The target is SEL1L, the adaptor subunit of the ERAD E3 ubiquitin ligase.

Target sequence: MTSHYHFYGYGTDVDYETAVIHYRLASEQQHSAQAMFNLGYMHEKGLGIKRDIHLAKRFYDMAAEASPDAQVPVFLALCKLGLVYTLHYLQDLNVSSLL

Starting minibinder: MSLKSRLKVIALLFKAMATHDRKMEVKASDDDDDDEEKARRVRALDRELRSVLRRLLEVDPDGPAVLAALMYARYSDIFQ

Predicted starting complex, target first:
Amino acid sequence: MTSHYHFYGYGTDVDYETAVIHYRLASEQQHSAQAMFNLGYMHEKGLGIKRDIHLAKRFYDMAAEASPDAQVPVFLALCKLGLVYTLHYLQDLNVSSLL
Amino acid sequence: MSLKSRLKVIALLFKAMATHDRKMEVKASDDDDDDEEKARRVRALDRELRSVLRRLLEVDPDGPAVLAALMYARYSDIFQ
């Protein structure tokens, strides 16, 4: 899949579900770190696909393995995700304890 | 660099990432049918992001944190 396919004719309309399909194909066929990162980001935010933070982490890890260029963005994304996930986990435990 | 300055760098870096993520969420929103209102919200978030990056550069003038924030923003800009 070429990089200019998924933005041709989409300047006024954005089809996130189609974008997920194109990024998935690019990650599989080209081992593209950018496509893998995009899938991670879309799963984290629930853009065009059901939100799934565990799958988001897998795609982020794959992006960092695929290219050194992605290591800094992935590290930052994982730190942010880890902080949010940890805070939610602690809140769930604290609510249980207070009951 | 002092611990206090390092914590400020980290806080500003996370704020920059959060501001960028909010911009992406606004651009992706289907609930806003008014293109001018959406554009105004995006411009406001762009101004905030630039302000945060400027402050980050002031605290970390050699620029590794600003560069990291820009790399994150570039990699996570799904609307390019």

Every structure and binding effect described here is a computed prediction, not a laboratory measurement.

The first variant is Leu13→Ile + Glu25→Leu + Ala69→Arg + Ser76→Asn. In the parent, the best design so far, Leu13 and Ala69 graze the target's Leu76, Glu25 forms a salt bridge with its Lys45, and Ser76 rests against its Phe37 and Tyr41. Is the variant a tighter or looser predicted binder?

Prediction: Far looser, with no reliable pose. Losing the salt bridge and crowding the aromatic rings are both plausible causes.

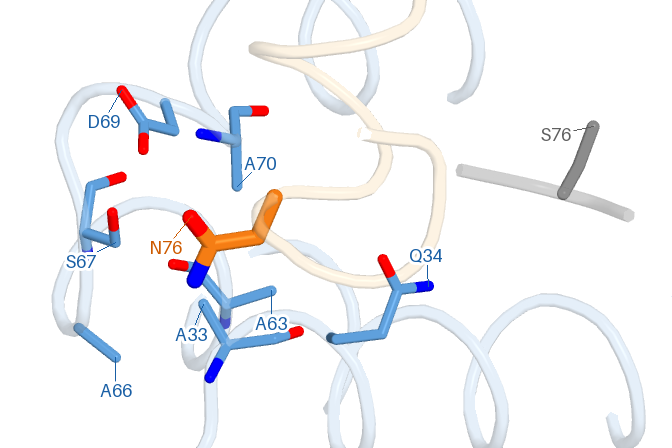
Ser76→Asn overlaid on the parent's pose, with the old side chain gray, the new one orange, and target residues including Gln34 and Asp69 blue. The close-ups each come from a single predicted structure, whose polar contacts are dashed; some don't hold up in repeat predictions, and the text doesn't count them.

The binder's Tyr72 lies against the target's Leu76 and Ala77 and hydrogen-bonds to its Lys80. Does Tyr72→Phe hurt predicted binding?

Prediction: Yes, badly, and the model cannot place the binder with confidence. Only a hydroxyl is removed, which suggests that the bond to Lys80 is an anchor.

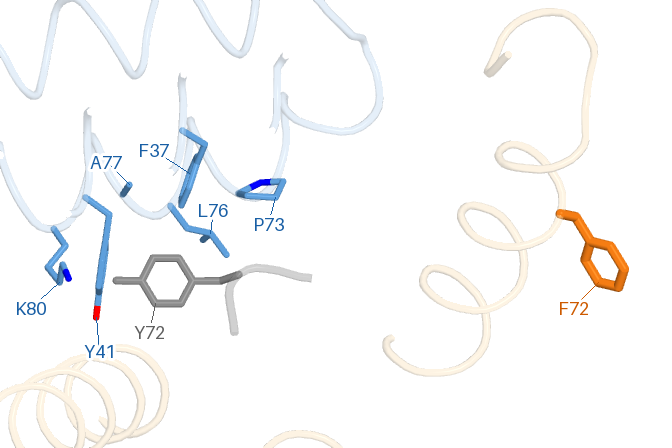
Tyr72→Phe overlaid on the parent's pose, near target Leu76, Ala77 and Lys80.

Next is Met17→Lys + Tyr72→Phe + Tyr75→Phe + Ile78→Thr. Met17 and Tyr72 both meet the target's Leu76 and Lys80, Tyr75 sits among its Gln34, Phe37, Asp69, Ala70 and Pro73, and Ile78 skims the surface. What happens to predicted affinity?

Prediction: It drops sharply, leaving no dependable pose. Tyr72→Phe does this alone, so we learn little about the other swaps.

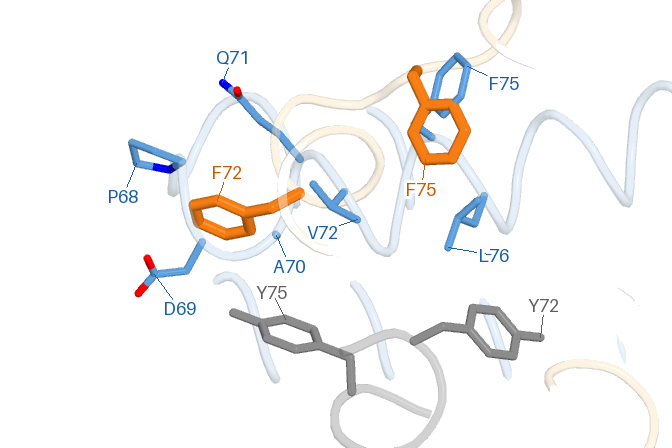
Tyr72→Phe + Tyr75→Phe overlaid on the parent's pose, near target Asp69, Ala70 and Leu76.

Besides filling that site by the target's Phe37 and Pro73, Tyr75 makes a backbone hydrogen bond with its Gln34. Is Tyr75→Trp predicted to bind more tightly or loosely?

Prediction: More tightly, and it becomes the parent. Tryptophan keeps those contacts and adds the target's Ala33, while the binder's Ala28 reaches target Leu47. The larger ring probably covers this partly nonpolar patch more fully.

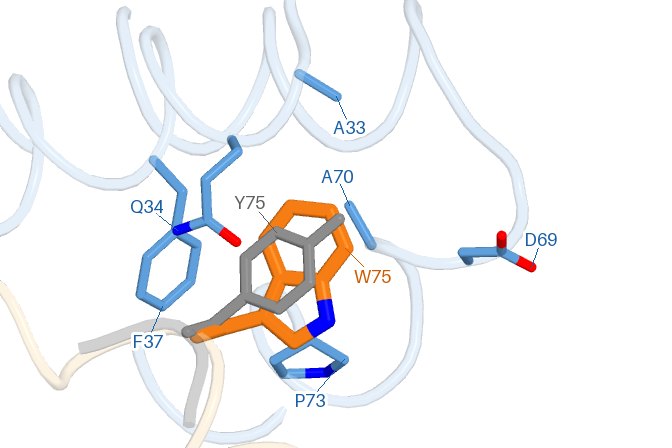
Tyr75→Trp among target Ala33, Gln34, Phe37 and Pro73.

Now consider Leu13→Val + Met17→Pro + Asp35→Tyr + Phe79→Tyr. Leu13 brushes the target's Leu76, Met17 leans on it, Asp35 has no steady partner, and Phe79 meets target Tyr10 and Tyr16. Does modelled binding suffer?

Prediction: Yes, severely, and no clear complex emerges. Proline is a natural suspect, since it would disrupt the binder's first helix, but it is not tested alone.

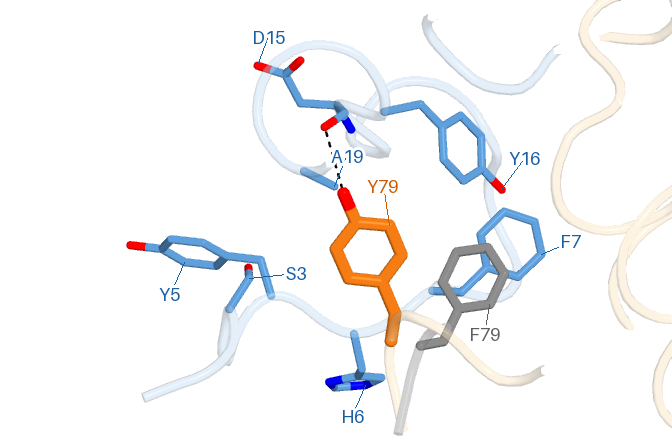
Phe79→Tyr near target Phe7 and Tyr16.

Asp46, in the binder's second helix, has no lasting target contact, while Met71, in the third, touches the target's Val72 and Pro73. What does Asp46→Glu + Met71→Ser do to predicted affinity?

Prediction: Raises it, and both swaps are kept. Glu46 stays clear of the target, Ser71 only grazes its Asp69 and Pro73, and the binder's Leu13 settles against target Leu76. A smaller residue at 71 may let the helices seat better, though neither swap is isolated.

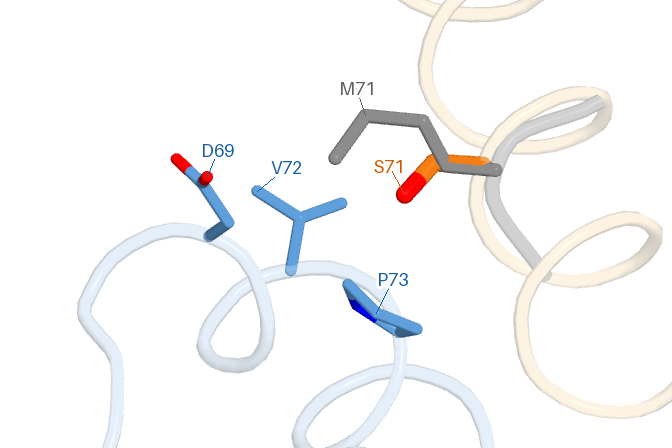
Met71→Ser beside target Asp69, Val72 and Pro73.

Asp33 sits in a binder loop with no steady hold on the target. Is Asp33→Met tighter or looser in the model?

Prediction: Neither, so the parent stays. Methionine finds no partner either, which likely explains the tie, although the binder's Met17 picks up target Lys80.

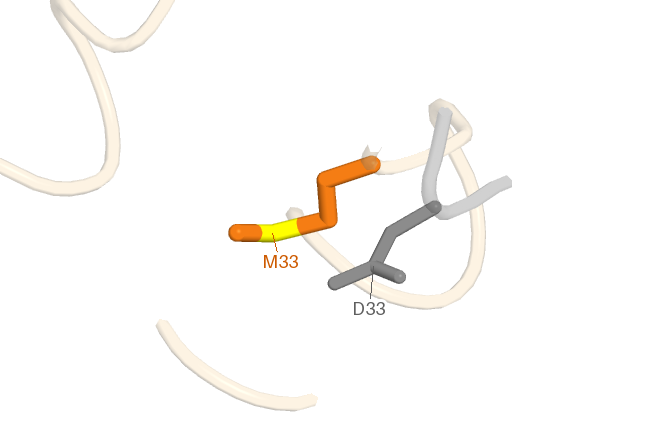
Asp33→Met, with no target residue close enough to draw.

Take Asp21→Glu + Asp35→Asn + Trp75→Phe + Ile78→Val. Asp21 hydrogen-bonds to the target's Tyr41 and forms salt bridges with its Lys45 and Lys80. Asp35 now touches target Tyr10, Trp75 covers the Phe37 patch, and Ile78 meets target Asn38. Do these swaps hurt predicted binding?

Prediction: Yes, greatly, and the pose becomes uncertain. The swaps look conservative, but a longer acid could misalign the polar network, and smaller side chains at 75 and 78 could leave gaps.

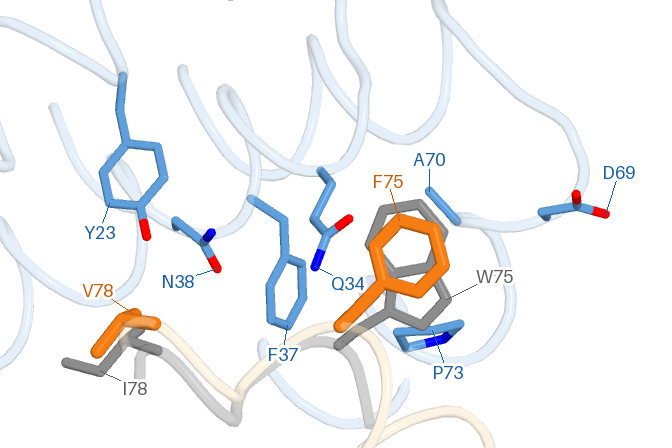
Trp75→Phe + Ile78→Val near target Gln34, Phe37 and Asn38.

The binder's Met17 rests on the target's Leu76, and its Ser76 on the target's Phe37 and Tyr41. How does Met17→Leu + Ser76→Asp affect computed affinity?

Prediction: It falls steeply, with no trustworthy placement. Burying a charge against two aromatic rings seems the likelier cost, though leucine may contribute.

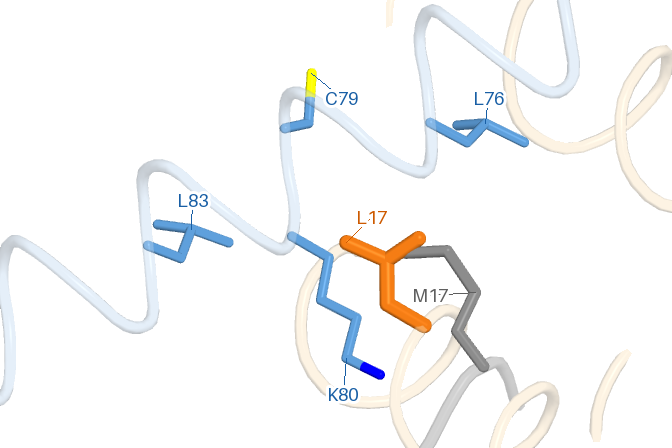
Met17→Leu near target Leu76, Cys79, Lys80 and Leu83.

Then comes Phe14→Ile + Glu25→Met + Lys27→Ala + Ala68→Glu. Phe14 lies across the target's Cys79, Lys80 and Leu83. Glu25 lightly touches its Lys45, Ala68 skims its Val72 and Leu76, and Lys27 has no regular contact. Is predicted binding tighter or looser?

Prediction: Much looser, without a settled pose. Isoleucine may not replace the broad ring, and Glu68 would bring a charge to a greasy surface.

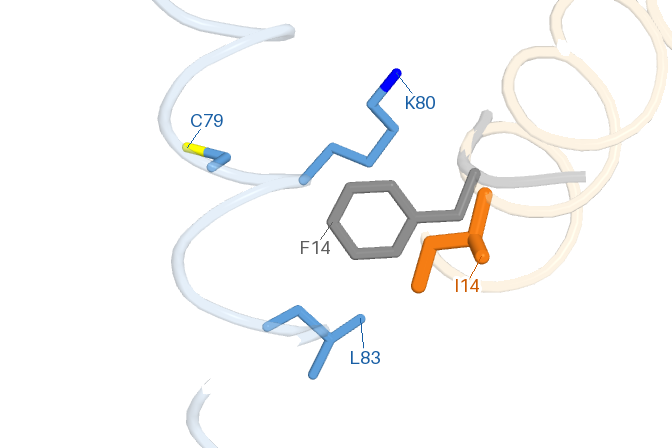
Phe14→Ile overlaid on the parent's pose, near target Cys79, Lys80 and Leu83.

Neither Val52, in the binder's second helix, nor Asp62, in a loop, steadily touches the target. Does Val52→Thr + Asp62→Ser harm predicted binding?

Prediction: No, it is essentially unchanged, and the parent stays. Both new residues remain off the interface. Elsewhere the binder's Met17 gains target Lys80 while its Leu13 loses target Leu76.

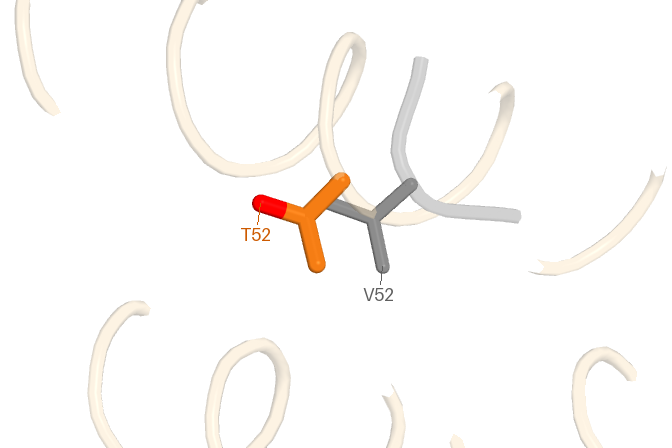
Val52→Thr, with no target residue within drawing range.

Phe14 covers the target's Cys79, Lys80 and Leu83, and Ser76 abuts its Phe37 and Tyr41. What does Phe14→Ile + Ser76→Pro do to expected affinity?

Prediction: Reduces it heavily, and no convincing complex forms. Proline could distort the end of the binder's third helix, and the lost ring at 14 is again a suspect.

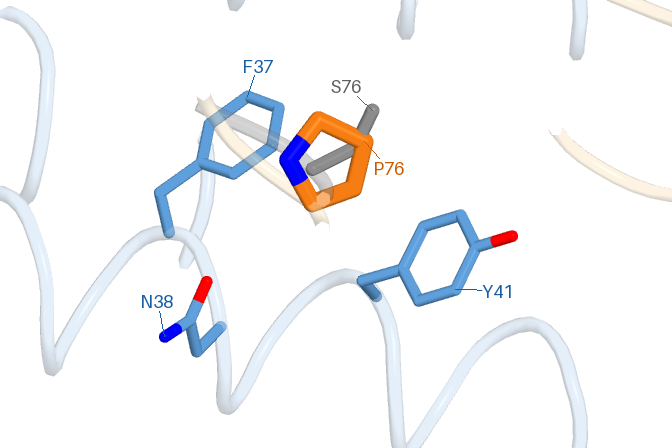
Ser76→Pro beside target Phe37, Asn38 and Tyr41.

Consider Phe14→His + Ala68→Glu + Ala69→Glu + Phe79→Leu. Phe14 sits by the target's Cys79 and Lys80, both alanines brush its Leu76, and Phe79 touches its Phe7 in this parent. Does the model expect tighter or looser binding?

Prediction: Far looser, with the binder's position unresolved. Two acids beside a leucine, or the loss of either phenylalanine, could be responsible.

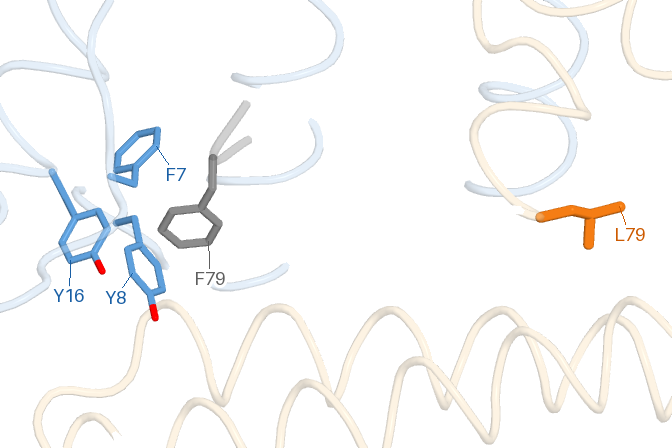
Phe79→Leu overlaid on the parent's pose, near target Phe7, Tyr8 and Tyr16.

In Met17→Val + Lys27→Ala + Ser29→Ala + Leu57→Tyr, only Met17 starts with a steady partner, the target's Leu76. Does this set hurt predicted binding?

Prediction: No, it helps, and all four swaps carry forward. Val17 meets the target's Lys80, Ala27 grazes its loop at Tyr10 to Thr12 and its Tyr16, and Ala29 and Tyr57 stay clear. The binder's Phe14, Tyr72 and Ile78 gain target Leu76, Phe37 and Tyr16, respectively. Shorter side chains may allow a closer fit, but no single swap can take the credit.

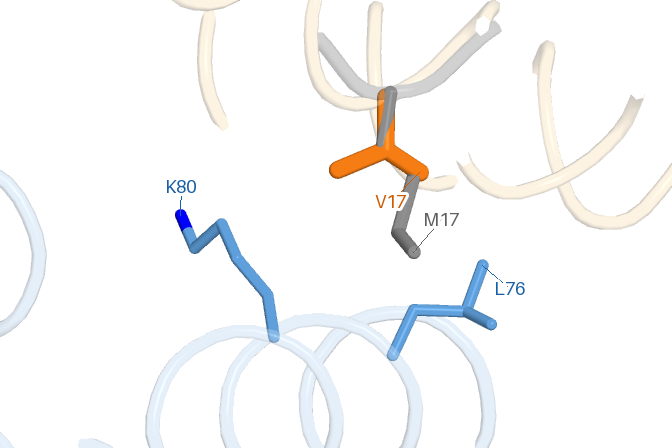
Met17→Val beside target Leu76 and Lys80.

Now try Ala28→Met + Ser71→Leu + Ser76→Ile + Phe79→Tyr. Ala28 touches the target's Tyr16, Ser71 skims its Asp69 and Pro73, Ser76 meets its Phe37 and Tyr41, and Phe79 nestles among its Tyr10, Gly11, Val14 and Tyr16. Where does predicted affinity go?

Prediction: Sharply down. Met28 adds target Leu47, Leu71 reaches target Val72, and Ile76 keeps both rings, but Tyr79 retains only Val14. The binder's Asp21 no longer nestles against target Tyr41 and Lys45, and its Phe14 slips off Lys80. The added bulk may wedge the binder away from these anchors.

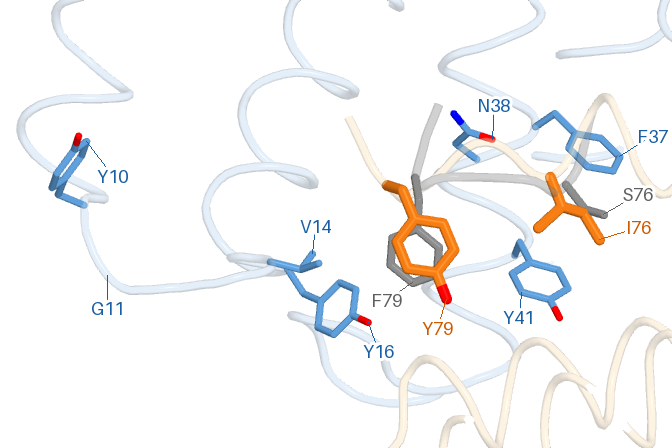
Phe79→Tyr + Ser76→Ile near target Val14, Tyr16, Phe37 and Tyr41.

The binder's Leu13 lies against the target's Leu76. Is Leu13→Tyr a tighter or looser predicted binder?

Prediction: Much looser, with no credible pose. As the only swap, tyrosine is probably too large or too polar for this leucine-to-leucine contact.

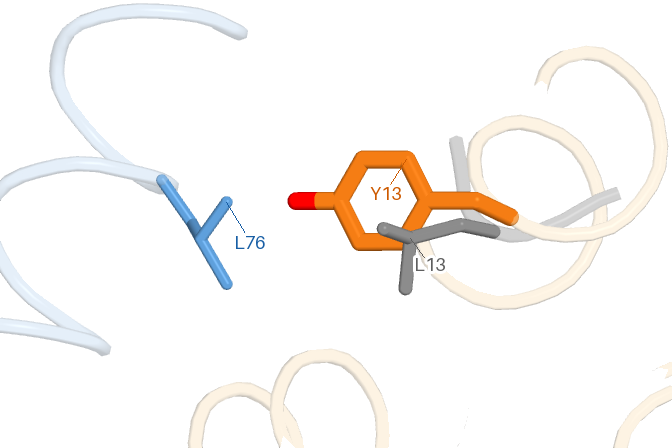
Leu13→Tyr beside target Leu76.

Lys8, in the binder's first helix, has no stable target contact, and Ser76 faces the target's Phe37 and Tyr41. Does Lys8→Arg + Ser76→Ala weaken modelled binding?

Prediction: No, it stays about level, and the parent is retained. Arg8 finds no partner, and Ala76 touches both rings, although the binder's Tyr72 loses target Phe37 and its Ile78 loses target Asn38 and Met42. Small size seems to matter more at 76 than the hydroxyl.

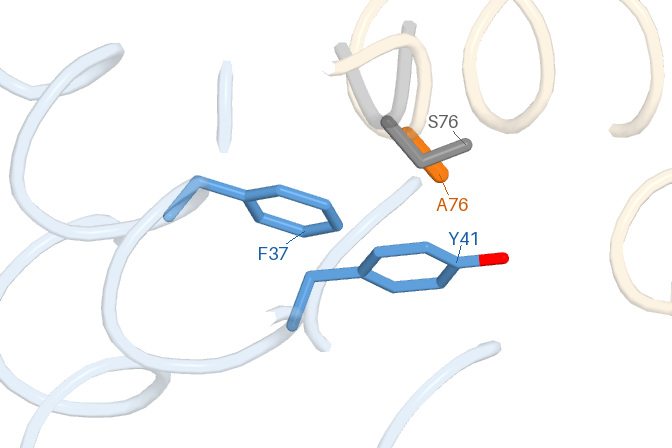
Ser76→Ala against target Phe37 and Tyr41.

The best design overall combines Met17→Val + Lys27→Ala + Ser29→Ala + Asp46→Glu + Leu57→Tyr + Met71→Ser + Tyr75→Trp. It is predicted to bind far better than the start, with a confidently modelled interface.

Final sequence: MSLKSRLKVIALLFKAVATHDRKMEVAAADDDDDDEEKARRVRALERELRSVLRRLYEVDPDGPAVLAALSYARWSDIFQ

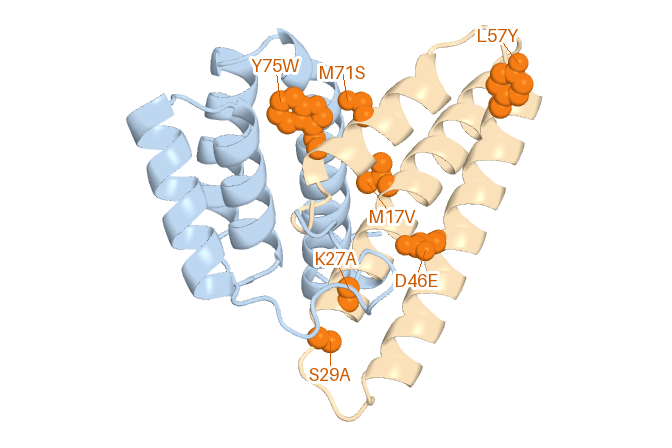
The final complex, with the target pale blue, the binder pale orange, and side chains that differ from the start as orange spheres.

So what does this target want? Single swaps give the clearest evidence. The predictions favor tyrosine at binder position 72, its hydroxyl bonded to the target's Lys80, tryptophan at 75 over the target's Phe37 and Pro73, and leucine rather than tyrosine at 13, against the target's Leu76.

With less certainty, they favor keeping the binder's Asp21 and Glu25 opposite the target's lysines, Phe14 and Val17 by its Lys80, and Ile78 and Phe79 around its Tyr16. Small residues appear to suit binder positions 71 and 76, with serine or alanine serving at 76.

The predictions argue against prolines in the contacting helices, new charges facing the target's Leu76 or Phe37, and extra bulk where the fit is already close, though that evidence comes mostly from combined swaps. Variants that change only positions away from the interface make little predicted difference.